# Nanobody variants against ribosomal protein uS9

Target, small ribosomal subunit protein uS9: MIAVKKDKINGDALGTGRRKSSVARVRVRPGSGKITINGKSIEEYFVNDQHRYAITETLEAAGLTESVDLLIRVSGGGMTGQAGAVRMGLARALCSHDEALHDPMREGSFLTRDSRMKERKKPGLRGARRGVQFSKR

Starting nanobody, numbered sequentially along the chain: QVKLQESGGGLVQPGGSLRLSCASSVPIRRLFLMGWYRQAPGKQRELVAGIFGGGFTYYADSVKGRFTISRDDAKNTVFLQMNSLTTEDTAVYYCNARIFDPPGLNEYWGQGTQVTVSS

All structures and effects on binding reported here were computed, and none was measured in an experiment.

## Variant 1

The variant p.Phe100Leu + p.Glu107Leu ranked far worse than the starting design, which remained the baseline. In CDR3, Phe100 had rested against a hydrophobic patch formed by target Ala13, Val28, Leu64, Val68 and Leu94. Binder Glu107 had touched target Val4 and lain near the like-charged Asp98. The new complex could not be modelled reliably, perhaps because leucine covered too little of the patch.

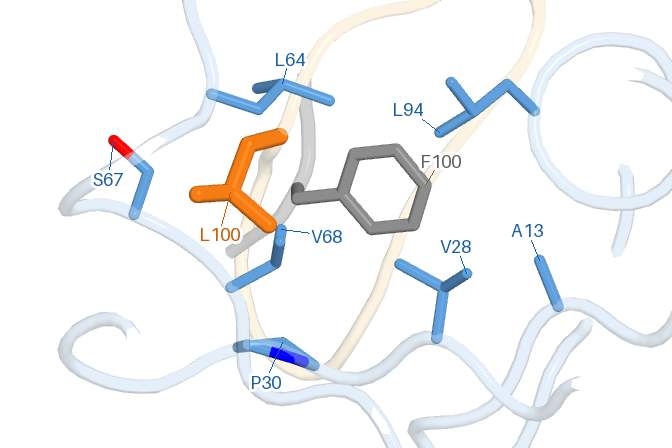
The p.Phe100Leu change near target Ala13, Val28, Leu64, Val68 and Leu94, with the old side chain gray, the new one orange and target residues blue. Only one of the repeated predictions is pictured each time, with dashes for its possible hydrogen bonds; the description keeps to bonds found in a majority of the models.

## Variant 2

By the model, p.Phe32Ser + p.Gly104Leu was far less likely to bind and was dropped. Phe32 in CDR1 had covered target Ala62, Leu64 and Leu94, while Gly104 in CDR3 had only grazed target Gly11 and Pro30. No dependable binding geometry emerged. A small polar serine may have left the leucines exposed, or the loop may have needed glycine's flexibility.

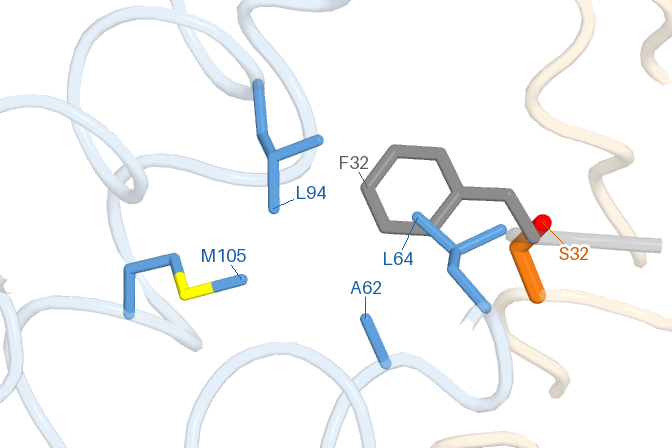
The p.Phe32Ser change beside target Ala62, Leu64, Leu94 and Met105.

## Variant 3

The pair p.Phe32Leu + p.Phe52Val scored far below the baseline and was discarded. It removed both the CDR1 ring and a CDR2 ring that had lain against target Pro104, Met105 and Phe110. The nanobody's placement became uncertain, suggesting that smaller hydrophobic groups were insufficient at one or both sites.

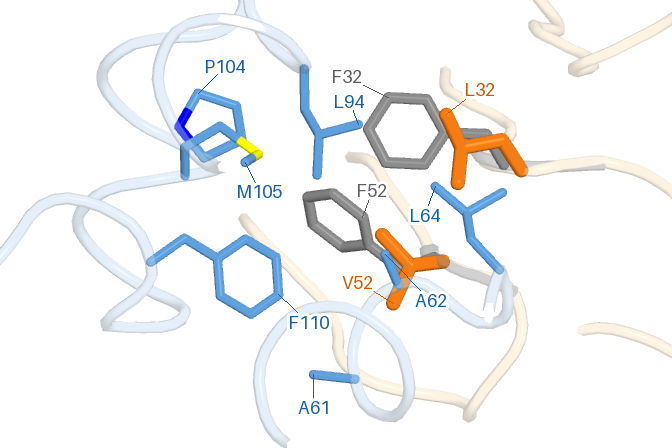
The p.Phe32Leu + p.Phe52Val changes, overlaid on the baseline pose, near target Ala62, Leu64, Leu94, Pro104, Met105 and Phe110.

## Variant 4

The combination p.Phe100Trp + p.Glu107Gln was predicted to be advantageous and became the baseline. Trp100 kept the phenylalanine's partners and also reached target Pro30. Gln107 lost the contact with target Val4 and only brushed Asp98, but no longer brought a negative charge near it. The pose shifted, bringing binder Arg98 against target Asp98 and binder Leu105 against target His97, while Phe32 lost target Leu94 and Phe52 lost target Phe110. The larger ring, the relief of repulsion or both could have helped.

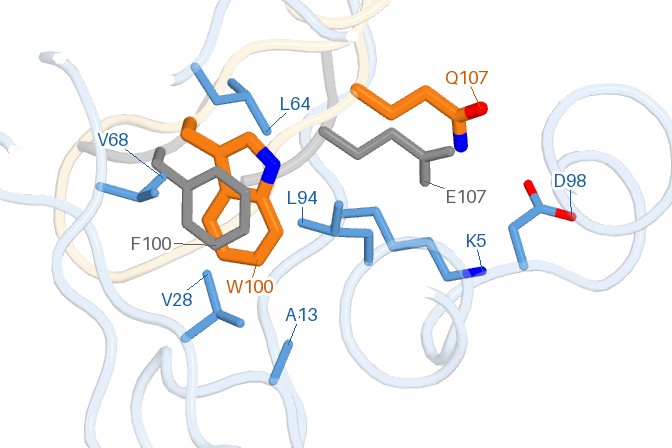
The p.Phe100Trp + p.Glu107Gln changes among target Ala13, Val28, Leu64, Val68, Leu94 and Asp98.

## Variant 5

The model found p.Phe56Lys + p.Trp100Phe to be tolerated, ranking about level, so variant 4 stayed the baseline. In CDR2, Phe56 had leaned on target Glu107 and Gly108. Lys56 instead lay along target Ala61, Gly108 and Phe110 and hydrogen-bonded to the Gly108 backbone. Phe100 touched the same residues as tryptophan, and binder Phe32 and Phe52 recovered their lost contacts. Either both changes were neutral or their effects cancelled.

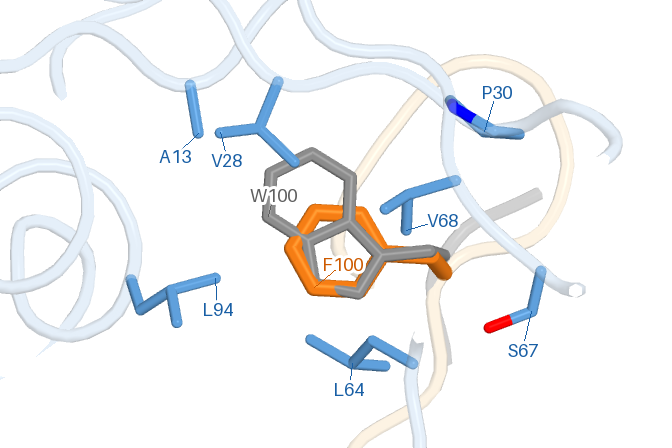
The p.Trp100Phe change against target Ala13, Val28, Pro30, Leu64, Val68 and Leu94.

## Variant 6

A large drop in rank followed p.Gly53Asp + p.Pro102Leu, and neither change was kept. Gly53 in CDR2 had skimmed target Ala62 and Gly63, and Pro102 in CDR3 had sat against target Pro30. The model found no convincing arrangement. Aspartate may have crowded the target backbone, or losing proline may have loosened CDR3.

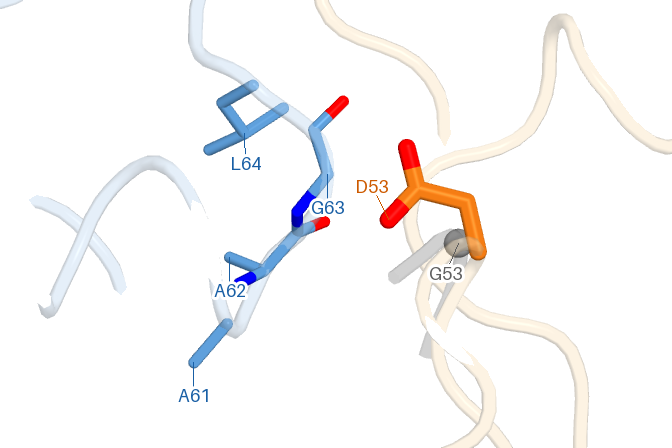
The p.Gly53Asp change, overlaid on the baseline pose, beside target Ala61, Ala62, Gly63 and Leu64.

## Variant 7

Predictions for p.Phe32Met + p.Gln107Trp were strongly damaging, leaving the baseline unchanged. Phe32 had contacted target Ala62, Leu64 and Leu101, whereas Gln107 had made only glancing contact with target Asp98. The complex was again poorly defined. Flexible methionine, like serine and leucine, may have been a poor substitute for the ring, although the bulky Trp107 could also have been responsible.

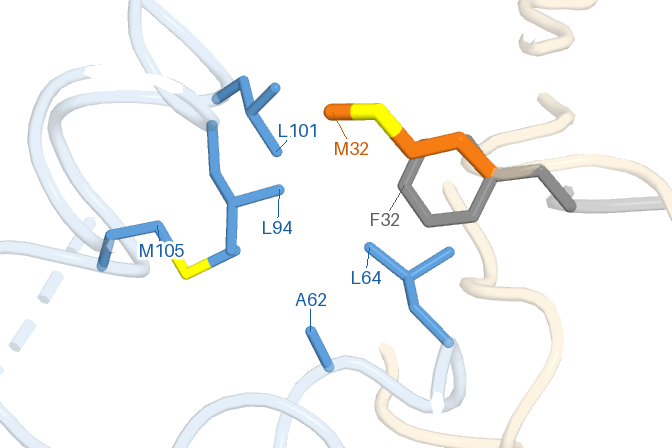
The p.Phe32Met change near target Ala62, Leu64, Leu94, Leu101 and Met105.

## Variant 8

With p.Leu31Val + p.Phe56Lys, the nanobody scored far above the baseline and replaced it. Val31 in CDR1 remained at the fringe of target Ala62, as leucine had been. Lys56 gave up the phenylalanine's contact with target Glu107, lay against Gly108 and Phe110, and hydrogen-bonded to the Gly108 backbone. Binder Gly54 gained a backbone hydrogen bond with target Ala61, Leu33 reached target Pro104, and Phe52 traded target Ala62 for Phe110. Binder Arg98 lost some packing against target Asp98.

Lysine plausibly suited this site because its hydrocarbon stem can cover nonpolar surface while its amine bonds to a carbonyl. The gain absent from variant 5 could have come from retaining Trp100 or from adding Val31.

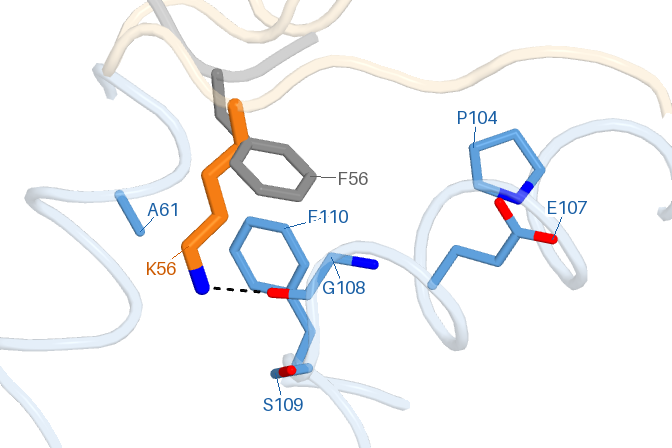
The p.Phe56Lys change near target Ala61, Glu107, Gly108 and Phe110.

## Variant 9

The CDR3 changes p.Pro103Tyr + p.Leu105Tyr ranked better and were carried forward as the baseline. Position 103 stayed peripheral, near target Lys8 and Pro30. Leu105 had only grazed target Leu94 and Leu101, but Tyr105 nestled against target Ile9, Asp98 and Leu101, hydrogen-bonding to Asp98 and pairing its backbone with that of Ile9. Binder Asn106 also bonded to the target Lys8 backbone, and Leu33 met target Leu101, although Trp100 lost target Leu94 and Pro102 lost target Pro30. The contacts pointed to Tyr105, which offered both a ring and a hydroxyl, but its effect was not isolated.

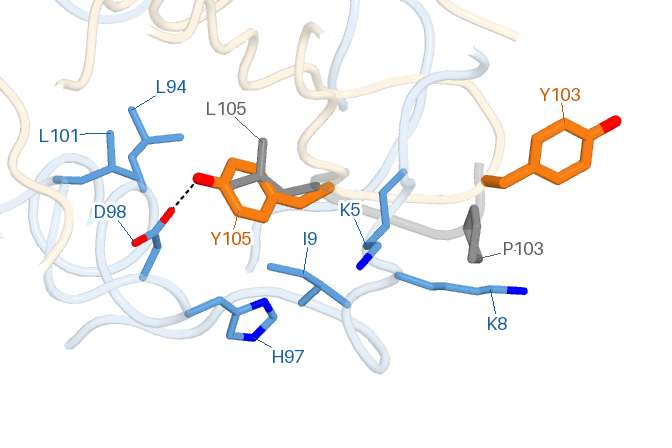
The p.Pro103Tyr + p.Leu105Tyr changes near target Lys8, Ile9, Asp98 and Leu101.

## Variant 10

The variant p.Arg30Asn + p.Trp100Phe fell far below the baseline and was set aside. Arg30 in CDR1 had formed a salt bridge with target Glu66, while the shorter, neutral asparagine held no lasting contact. Phe100 exchanged target Arg29 for Leu94. Binder Tyr105 gained target Ala13 and Leu94, but Phe32 and Leu33 lost target Leu101, and Leu33 also lost Pro104. Since Phe100 had been tolerated in variant 5, the missing salt bridge was a reasonable suspect, though the background differed.

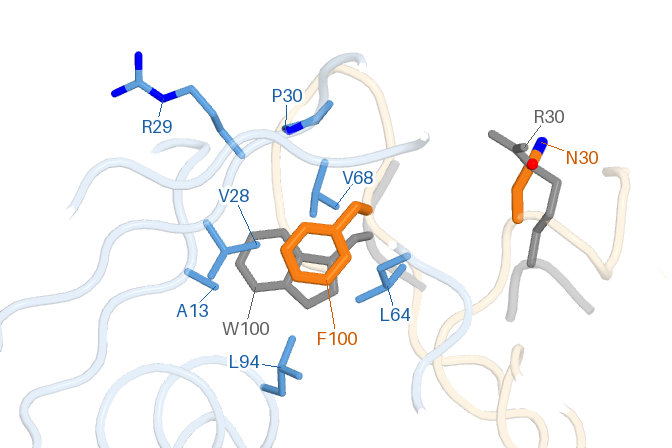
The p.Arg30Asn + p.Trp100Phe changes, with target Ala13, Val28, Arg29, Leu64, Val68 and Leu94.

## Variant 11

Binding was predicted to be much less likely with p.Tyr103Asn + p.Tyr105Arg, which was not retained. Asn103 gained contact with target Gly11 and a hydrogen bond to its backbone. Arg105, however, kept none of the tyrosine's interactions, even though its charge might have suited target Asp98. The pose shifted, drawing binder Trp100 to target Leu94 and His97 and breaking the bridge from binder Arg30 to target Glu66. The new contacts apparently could not make up for these losses.

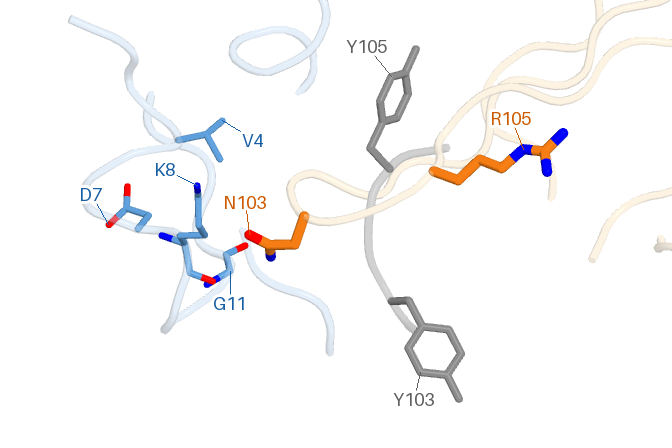
The p.Tyr103Asn + p.Tyr105Arg changes near target Val4, Asp7, Lys8 and Gly11, with the old binder overlaid on the new pose.

## Variant 12

The pair p.Gly54Asn + p.Asn106Arg ranked far worse and was rejected. Gly54 had made a backbone hydrogen bond with target Ala61, while Asn106 had lain along target Asp7 and Lys8 and bonded to the Lys8 backbone. No trustworthy structure resulted. Larger side chains may have disturbed either close approach to the target's main chain.

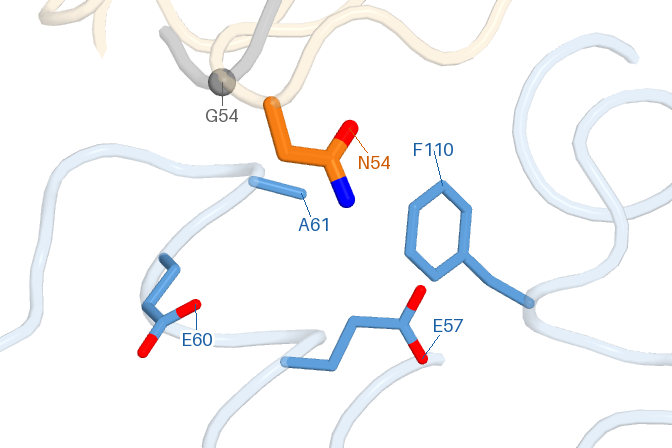
The p.Gly54Asn change near target Glu57, Glu60, Ala61 and Phe110.

## Variant 13

The model judged p.Arg98Val + p.Tyr105Arg severely damaging, and the baseline stood. Arg98 in CDR3 had formed a salt bridge with target Asp98 and rested against Leu101, both also partners of binder Tyr105. The binding mode was left unresolved. Valine could not form that bridge, and moving arginine to position 105 evidently did not compensate.

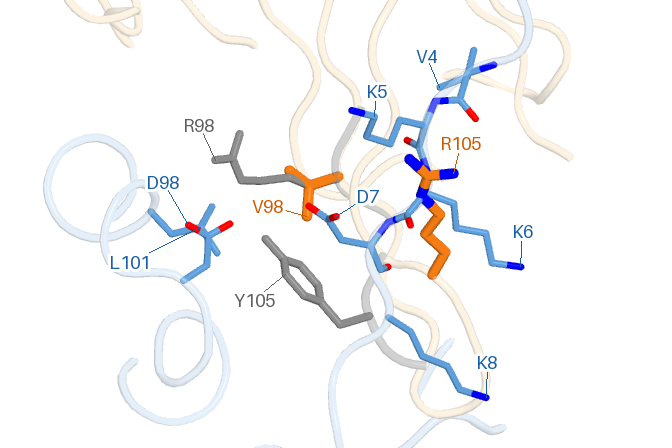
The p.Arg98Val + p.Tyr105Arg changes, overlaid on the baseline pose, near target Asp7, Lys8, Asp98 and Leu101.

## Variant 14

Scoring far below the baseline, p.Tyr58His + p.Trp100Ile went no further. Tyr58 in CDR2 had covered target Asp103, Pro104 and Glu107, and Trp100 had spanned the patch around target Val28 and Leu64. The model could not settle the nanobody on the target. Both replacements were smaller, so lost coverage at either site was a plausible cause.

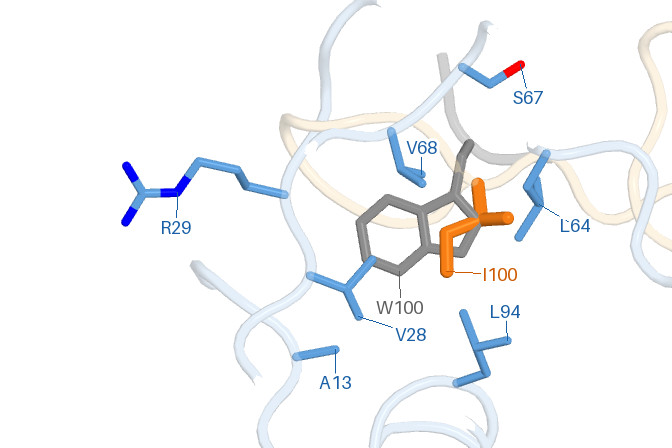
The p.Trp100Ile change, overlaid on the baseline pose, near target Ala13, Val28, Arg29, Leu64 and Val68.

## Variant 15

The changes p.Lys56Asn + p.Gln107Asn ranked much worse and were not adopted. Asn56 preserved the hydrogen bond to the target Gly108 backbone but no longer reached Ala61 or Phe110. Gln107 had by then acquired a backbone pairing with target Asp7 and a hydrogen bond to Asp98, and Asn107 sustained neither. The bond from binder Asn106 to target Lys8 also disappeared. Side-chain length seemed to matter at one or both positions.

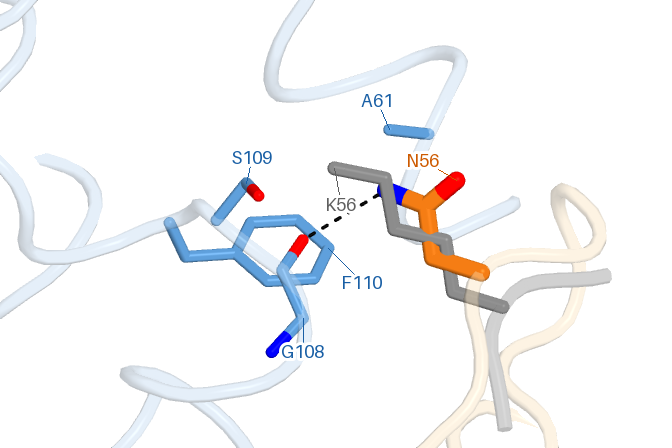
The p.Lys56Asn change beside target Ala61, Gly108, Ser109 and Phe110.

## Variant 16

By the model, p.Gly54Ala + p.Tyr105Gly was far less likely to bind, so the baseline was kept. Ala54 retained the backbone bond with target Ala61 and added packing there. Gly105 lost the tyrosine's contacts with target Ile9, Asp98 and Leu101, making only a backbone hydrogen bond to His97. In the shifted pose, binder Phe32 left target Leu94 as Trp100 moved onto it. With position 54 still engaged, removal of the tyrosine seemed the likelier cause.

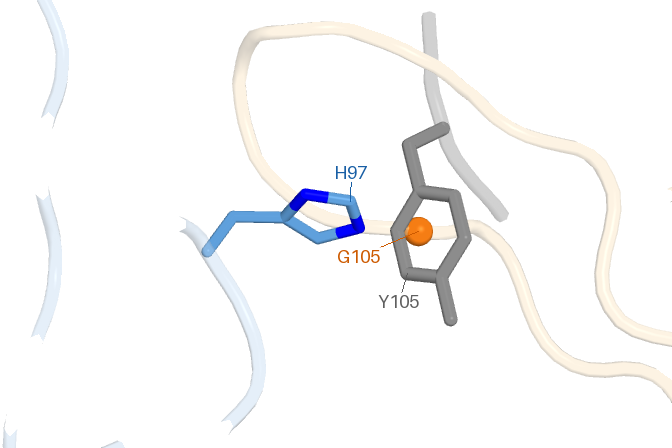
The p.Tyr105Gly change near target His97, with the old binder overlaid on the new pose.

## Variant 17

A large predicted loss accompanied p.Arg98His + p.Trp100Phe, which was discarded. His98 still touched target Asp98 and Leu101 but formed no salt bridge, consistent with its shorter and mostly neutral side chain. Phe100 again swapped target Arg29 for Leu94. The pose moved, and framework Tyr37 gained a hydrogen bond to target Asp98, while binder Arg30 lost its bridge to target Glu66. The missing charge pairs probably contributed, but the smaller ring could not be excluded.

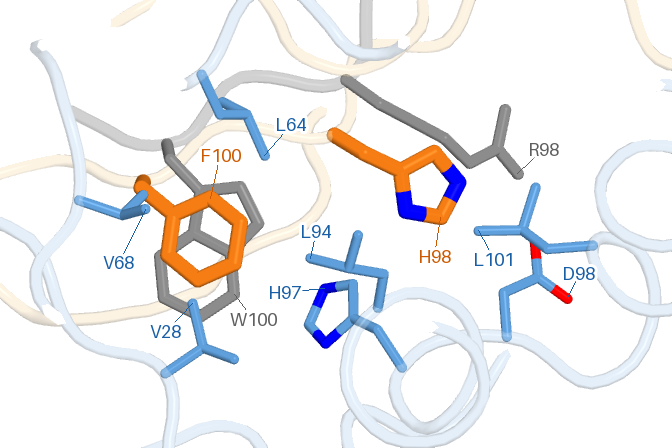
The p.Arg98His + p.Trp100Phe changes among target Val28, Leu64, Val68, Leu94, Asp98 and Leu101.

## Variant 18

The variant p.Tyr58Arg + p.Trp100Val scored far below the baseline and did not replace it. Arginine might have complemented target Asp103 and Glu107, but it removed the ring lying over Pro104, while valine offered little surface to the patch around target Val28. As with leucine and isoleucine at position 100, no reliable complex was obtained, although each of those variants also carried another change.

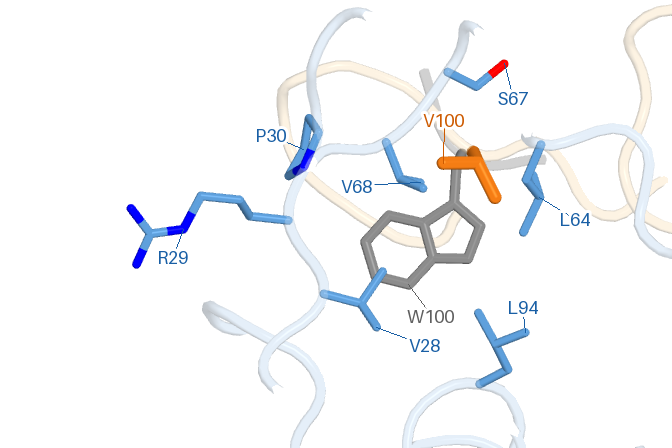
The p.Trp100Val change, overlaid on the baseline pose, near target Val28, Arg29, Pro30, Leu64 and Val68.

## What the predictions favored

Variant 9 was the best overall, ranking far above the start with a confidently modelled interface. It carried p.Leu31Val + p.Phe56Lys + p.Phe100Trp + p.Pro103Tyr + p.Leu105Tyr + p.Glu107Gln.

Final sequence: QVKLQESGGGLVQPGGSLRLSCASSVPIRRVFLMGWYRQAPGKQRELVAGIFGGGKTYYADSVKGRFTISRDDAKNTVFLQMNSLTTEDTAVYYCNARIWDPYGYNQYWGQGTQVTVSS

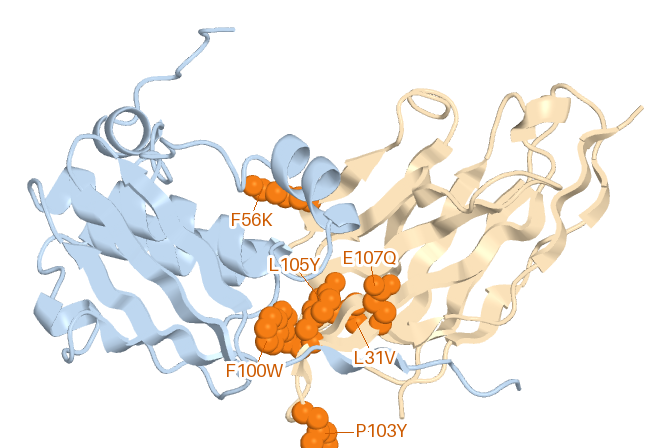
The whole final complex, with the target pale blue, the binder pale orange and side chains differing from the start shown as orange spheres.

Because changes always came in pairs, preferences at single positions remained inferences. The predictions favored aromatic side chains over the target's hydrophobic surfaces: Trp100 on the patch around Val28, Leu64 and Val68, Phe32 on Ala62, Leu64 and Leu94, and Phe52 and Tyr58 around Pro104. Phenylalanine could serve at binder position 100, but tryptophan featured in every improved design. Tyr105 combined packing against target Ile9 and Leu101 with a hydrogen bond to Asp98.

Around these rings, the model favored long polar side chains. Binder Arg30 and Arg98 paired with target Glu66 and Asp98, and framework Lys64 with target Glu107. Binder Lys56 reached target Gly108 and Phe110, while neutral Gln107 bonded to target Asp98. Binder residues 105 to 107 lay along the backbone of target residues 7 to 9, and Gly54 met that of Ala61. Binder positions 31 and 103 made little direct contact.

The predictions argued against shrinking the aromatic anchors, removing either arginine, shortening Lys56 or Gln107, and placing large side chains where the binder's loop glycines approached the target.